Engineer: The target is a lipoate–protein ligase from Halobacteriales, possibly a single domain of it: MSPRASRKIPDGKLVRVDLDVSDRIDRATITGDFFVEPPSARAAFETAIEGHPRTVDRDRLLDALAAVEATPIGFSIDDLADVTREALDG

The starting nanobody is: EVQLVESGGGLVQPGGSLRLSCAASGFKSRGYLMSWVRQAPGKGLEWIGRIFGGGTTYYNPSLQSLVTISRDNSKNTLYLQMNSLRAEDTATYYCAREYSGYGEFDYWGQGTTVTVSS

Predicted complex (target, then binder):
């Protein structure tokens, strides 16, 4: 089963996270009608999520995502960490 | 409760330096783009710069040589260092949280006033 979650951000965009998970997050796919500057940062966010244990806590995810140098448009890094945890829990 | 509290303002002589602080509470500031903005008396808002969660900064090009934004994650606090201050730097200085990336700030501090005068 592929964990996933989505969130409609108030005054923002839809953010969806789909995960392929074993004992670790093997692959992360972030989709939605948001933008990110530069566009390459979407892949960087996905890479920041991948490789963590499925039990990774929110603060560690937030640290990894926050290290990506990007301007999210329609969501926050905090939102992305939350949606990723929701996907893992679900 | 999300709160931003600026401090460190005051009277400073031309050519002086000053460091302003923005204490954030109710959220982790590194999960948001955070900005410093100022408003001189009778003028509009002027964006100073932005800091990313990882510490990278972007500045208003007209102010870049005069200011440095930094952060202390252990204190959830942002700083604005200002050098070589001039009379035109007299303003109320605010920190602000960018909510959505559409150039909108959803939380602002009360501001701290800097007066540059002989």
């Amino acid at each position: 089963m592929s964990p996933r979650a989505s969130r409609k951000i108030p005054d923002g965009k839809l953010v969806r996270v789909d995960l392929d998970v074993s004992d670790r997050i093997d692959r992360a796919t972030i989709t939605g009608d948001f933008f990110v500057e530069p566009p390459s940062a979407r892949a960087a966010f996905e890479t920041a999520i991948e490789g963590h244990p499925r039990t990774v806590d929110r603060d560690r995810l937030l640290d990894a995502l926050a290290a990506v140098e990007a301007t999210p448009i329609g969501f926050s890094i905090d939102d992305l960490a939350d949606v990723t945890r929701e996907a893992l829990d679900g | 409760e999300v709160q931003l509290v600026e401090s460190g303002g005051g009277l400073v002589q031309p050519g002086g330096s000053l460091r302003l602080s923005c204490a954030a509470s109710g959220f982790k500031s590194r999960g948001y783009l955070m900005s410093w903005v100022r408003q001189a008396p009778g003028k509009g808002l002027e964006w100073i710069g932005r800091i990313f969660g990882g510490g990278t900064t972007y500045y208003n090009p007209s102010l870049q040589s005069l200011v440095t934004i930094s952060r202390d994650n252990s204190k959830n606090t942002l700083y604005l260092q200002m050098n070589s201050l001039r009379a035109e730097d007299t303003a109320t200085y605010y920190c602000a949280r960018e909510y959505s990336g559409y150039g909108e700030f959803d939380y602002w501090g009360q501001g701290t006033t800097v007066t540059v005068s002989s």

Which site are we looking at?

Analyst: A surface where acidic helices meet strands and loops, within target residues 9–13 and 59–79. Numbering is sequential along each chain, with no antibody scheme. All structures and mutation effects here are inferred from predictions rather than measured. Each variant is compared with the template, the best design so far, beginning with a nanobody that has no reliable placement on the target.

Engineer: Tighter or looser binding after T56S+Y102R?

Analyst: Tighter, by prediction, so this becomes the template. The binder's S56, in CDR2, rests against target E69, while its R102, in CDR3, finds no lasting partner. Neither mutation can be credited alone.

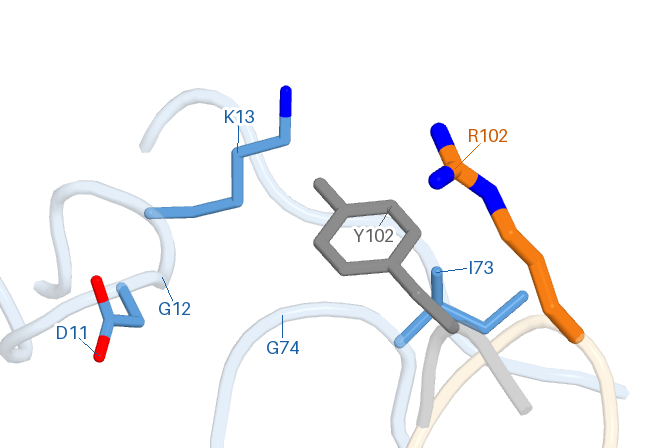
Y102R, with the old side chain gray, the new one orange, and target D11, G12, K13, I73 and G74 blue. Dashes in these pictures mark polar contacts in a single prediction; the discussion ignores those that don't recur across predictions.

Engineer: If we introduce G101F+E104R, should we expect the binder to improve?

Analyst: Yes, improvement is expected, and both are kept. In CDR3, G101 only grazes target P72 and I73, whereas F101 lies against target G12, K13 and G74. Binder Y99 also gains contact with target F75. The new ring plausibly covers backbone that the target's glycines leave exposed. Binder position 104 has no steady contact before or after, though a charge effect remains possible.

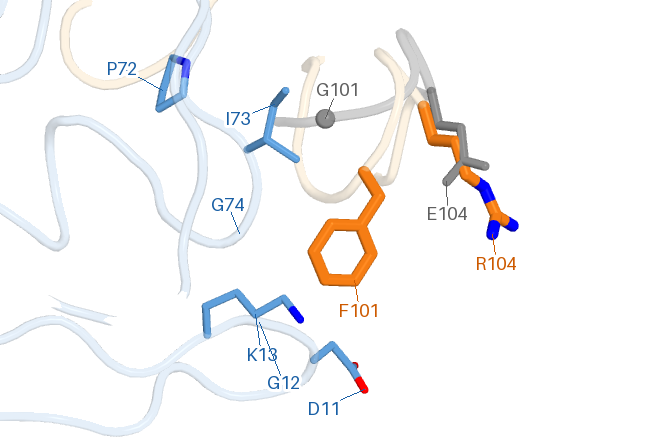
G101F+E104R, with target G12, K13, P72, I73 and G74.

Engineer: Does K28P weaken or strengthen the grip?

Analyst: It strengthens the predicted grip and joins the template. In CDR1, proline keeps lysine's contact with target L62 and adds target D78. It may also steady the loop by restricting the backbone.

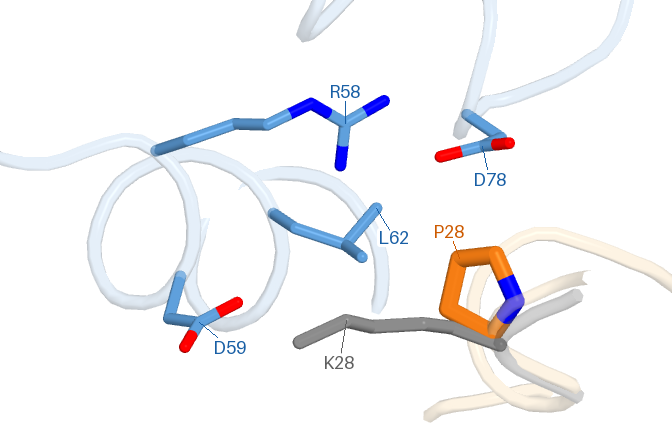
K28P, with target R58, D59, L62 and D78.

Engineer: Does Y32K disrupt association with the target?

Analyst: Yes, predicted association is badly disrupted, so the template stands. The CDR1 tyrosine hydrogen-bonds to target S76 and leans on S76 and D78; with lysine, the binder has no dependable placement. A positive charge apparently cannot replace the ring and hydroxyl, even beside acidic residues.

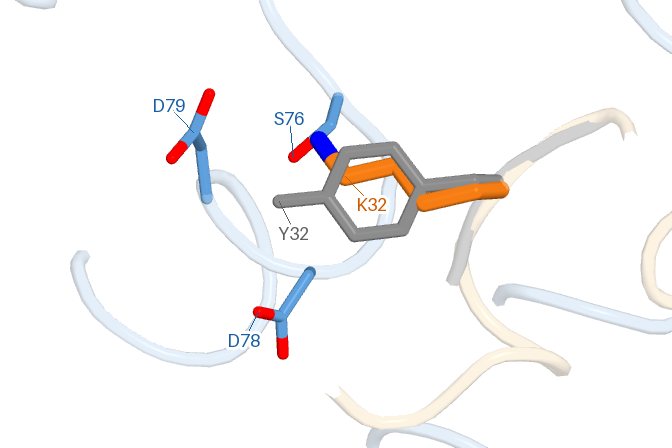
Y32K laid onto the template's pose, with target S76, D78 and D79.

Engineer: Does G31F+G53L tend to improve or spoil binding?

Analyst: It is predicted to spoil it severely and is dropped. The backbone of binder G31 hydrogen-bonds with that of target I77 and D78, and binder G53 just brushes target A66. The variant has no clear docking position. Bulk may prevent the backbones from meeting, but either mutation could be responsible.

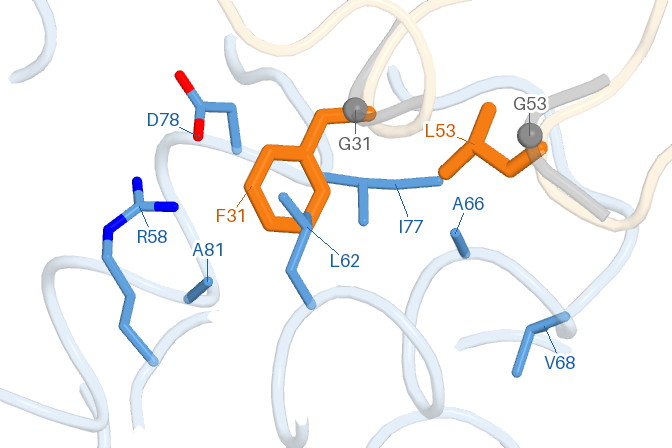
G31F+G53L laid onto the template's pose, with target L62, A66, I77 and D78.

Engineer: After Y99F, does binding go down?

Analyst: No, predicted binding goes up, and F99 is carried forward. The CDR3 tyrosine touches target D11 and hydrogen-bonds to its backbone. Phenylalanine instead nestles against target I9, G12, G74 and F75, and binder R50 gains a hydrogen bond to target T71. Losing the hydroxyl seems to let the ring settle into a less polar spot.

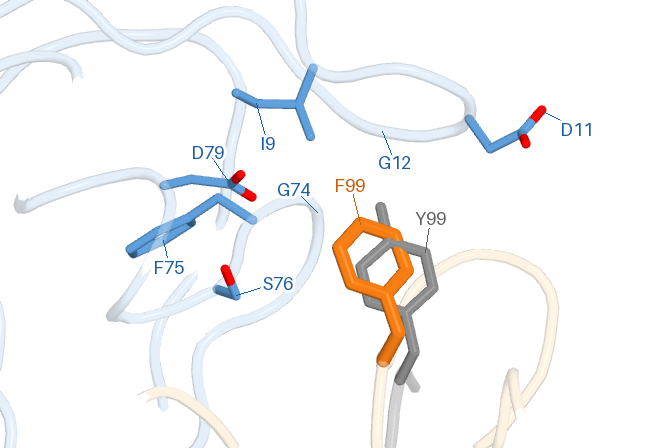
Y99F, with target I9, D11, G12, G74 and F75.

Engineer: Tighter or looser after G31N+R50L?

Analyst: Far looser in the prediction, so neither is kept. The binder can no longer be placed with confidence. Leucine cannot make R50's hydrogen bond from CDR2 to target T71, and asparagine may disturb binder G31's backbone pairing with target I77 and D78.

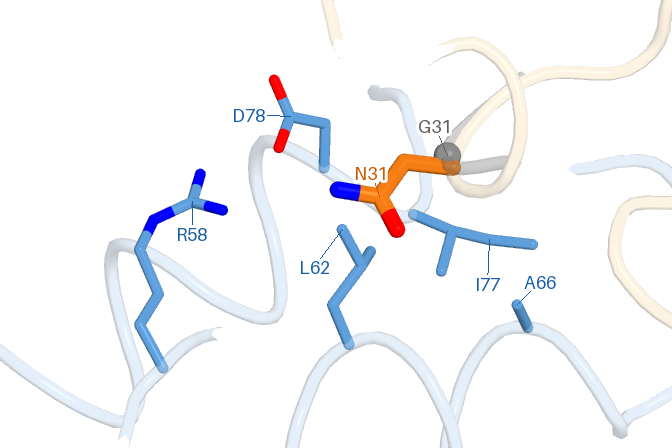
G31N laid onto the template's pose, with target L62, I77 and D78.

Engineer: Should we expect improvement from L33F+R50E?

Analyst: No, expect a steep decline; the template stays. Both binder residues meet target T71, L33 through packing and R50 through a hydrogen bond, and the variant has no convincing pose. Phenylalanine may crowd the spot, or glutamate may be repelled by the acidic surface.

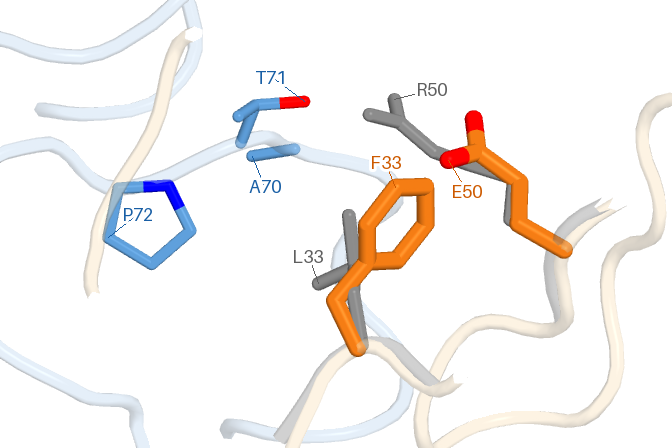
L33F+R50E laid onto the template's pose, with target A70, T71 and P72.

Engineer: Does Y32H+F101A weaken or strengthen the grip?

Analyst: It greatly weakens the modelled grip and is set aside. Binder H32 still touches target S76 and D78 but lacks tyrosine's hydrogen bond. Binder A101 holds none of phenylalanine's contacts with target D11, G12, K13 and G74. The backbone hydrogen bond between binder S100 and target G74 also goes, suggesting that side chains help hold nearby backbone in place.

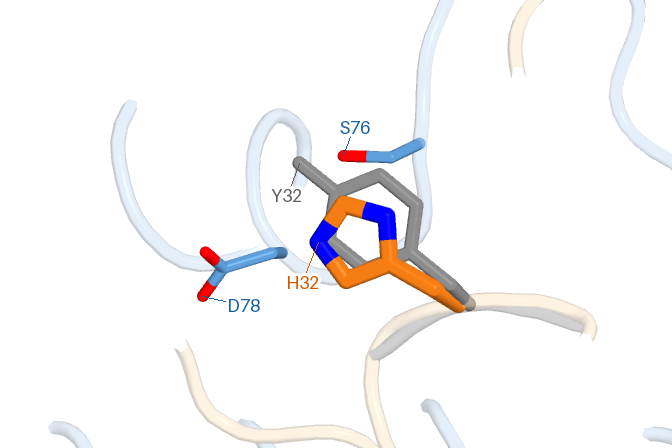
Y32H, with target S76 and D78.

Engineer: Does S56F disrupt association?

Analyst: Yes, computed association suffers heavily, so serine stays. In the current template, binder S56 hydrogen-bonds to target E69; with phenylalanine, no trustworthy pose emerges. A large nonpolar ring probably fits poorly beside that carboxylate.

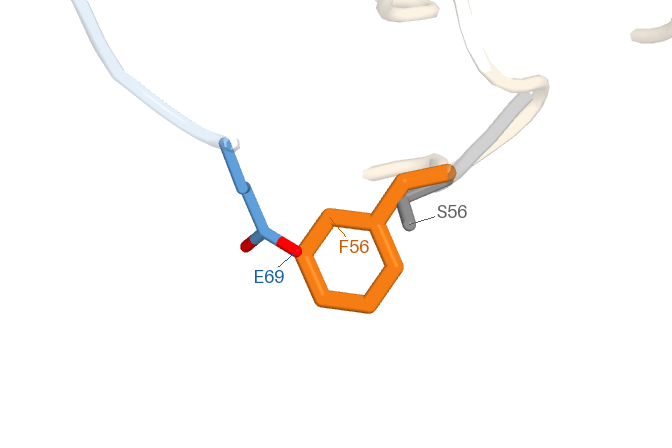
S56F laid onto the template's pose, with target E69.

Engineer: Does G31R+S100G improve or spoil binding?

Analyst: It spoils predicted binding badly and is not adopted. In the template, binder G31 pairs with the backbone of target I77 and D78, while binder S100 touches target I73 and pairs with G74. The variant's placement is uncertain. Arginine may crowd one pairing, and glycine's flexibility may loosen the other.

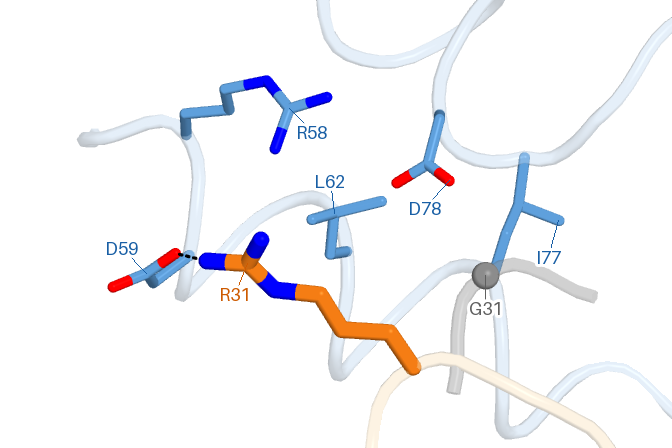
G31R, with target D59, L62, I77 and D78.

Engineer: After R50H, does binding go down?

Analyst: Yes, it is predicted to fall sharply, so arginine remains. This mutation alone leaves the binder without a reliable pose. Histidine is shorter and mostly neutral, so it may lose both the reach to target T71 and a general attraction to the acidic site.

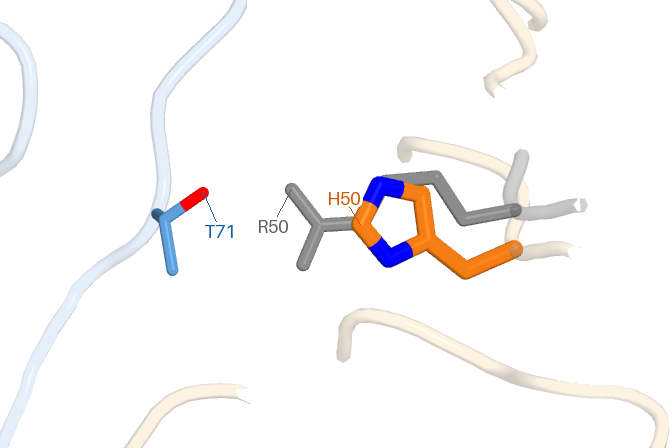
R50H, with target T71.

Engineer: Tighter or looser with R30S+F99L?

Analyst: Much looser, as modelled, and the template is unchanged. Binder R30 forms salt bridges with target D59 and D63 and touches L62, while binder F99 sits by target I9 and F75. The variant finds no definite position. The lost charge, the lost ring or both could explain that.

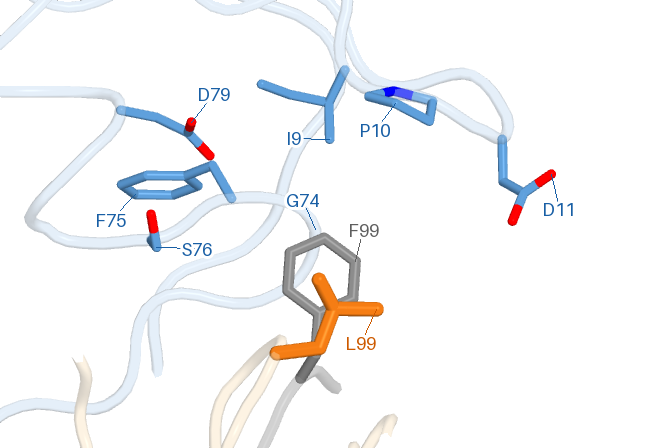
F99L, with target I9, D11, G74 and F75.

Engineer: Would G53I+F99S improve the binder?

Analyst: No, expect a large decline, and both are discarded. The pose becomes doubtful. Serine is probably too small and polar to replace the ring against target I9 and F75, and isoleucine may not fit where binder G53 skims target A66.

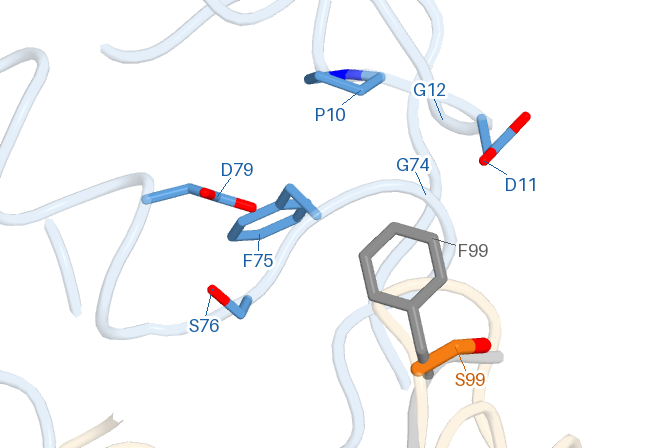
F99S laid onto the template's pose, with target G12, G74 and F75.

Engineer: Does P28G+G31L weaken or strengthen the grip?

Analyst: It weakens the predicted grip considerably, so the template holds. Binder P28's contacts with target L62 and D78, and binder G31's backbone pairing, give way to an unsettled pose. Glycine may slacken CDR1, while leucine may obstruct its approach.

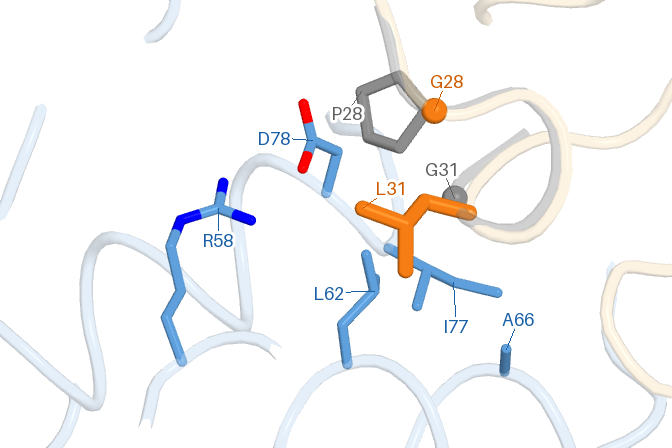
P28G+G31L laid onto the template's pose, with target L62, I77 and D78.

Engineer: Does F52L disrupt association?

Analyst: Yes, severe disruption is predicted, and phenylalanine is retained. Its CDR2 ring lies against target E69 and A70, whereas the leucine variant cannot be confidently docked. Hydrophobicity alone seems insufficient here; the broad, flat shape probably matters.

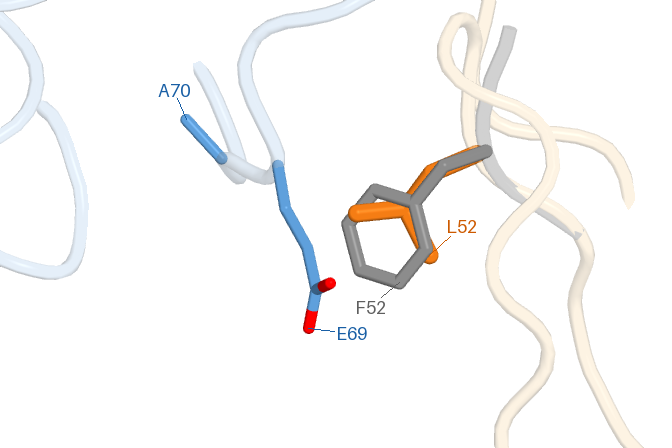
F52L laid onto the template's pose, with target E69 and A70.

Engineer: Which design comes out best overall?

Analyst: The one carrying K28P+T56S+Y99F+G101F+Y102R+E104R. It is predicted to bind far better than the start, with a confidently modelled interface: EVQLVESGGGLVQPGGSLRLSCAASGFPSRGYLMSWVRQAPGKGLEWIGRIFGGGSTYYNPSLQSLVTISRDNSKNTLYLQMNSLRAEDTATYYCAREFSFRGRFDYWGQGTTVTVSS

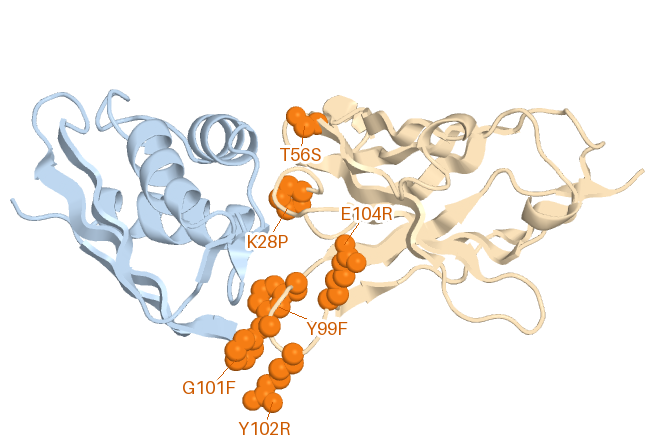
The whole final complex, with the target pale blue, the binder pale orange, and side chains that differ from the start as orange spheres.

Engineer: What does this target want from a binder?

Analyst: The predictions favor aromatic packing around close backbone pairing. In CDR3, that means phenylalanines at 99 and 101, covering the target's I9–K13 and G74–F75 region, with S100 between them bonded to target G74. In CDR1, they favor proline at 28, arginine at 30 facing target D59 and D63, glycine at 31, tyrosine at 32 for target S76, and leucine at 33. In CDR2, they favor arginine at 50 reaching target T71, a ring at 52, G54 paired with the backbone of target A66, and a small polar residue at 56 beside target E69.

On the binder, they argue against lysine at 32, histidine at 50, leucine at 52 and a bulky ring at 56. Enlarging the glycines at 31 or 53 and removing the rings at 99 or 101 also look unfavorable, though that evidence, like the case for R30, L33 and S100, comes only from paired mutations.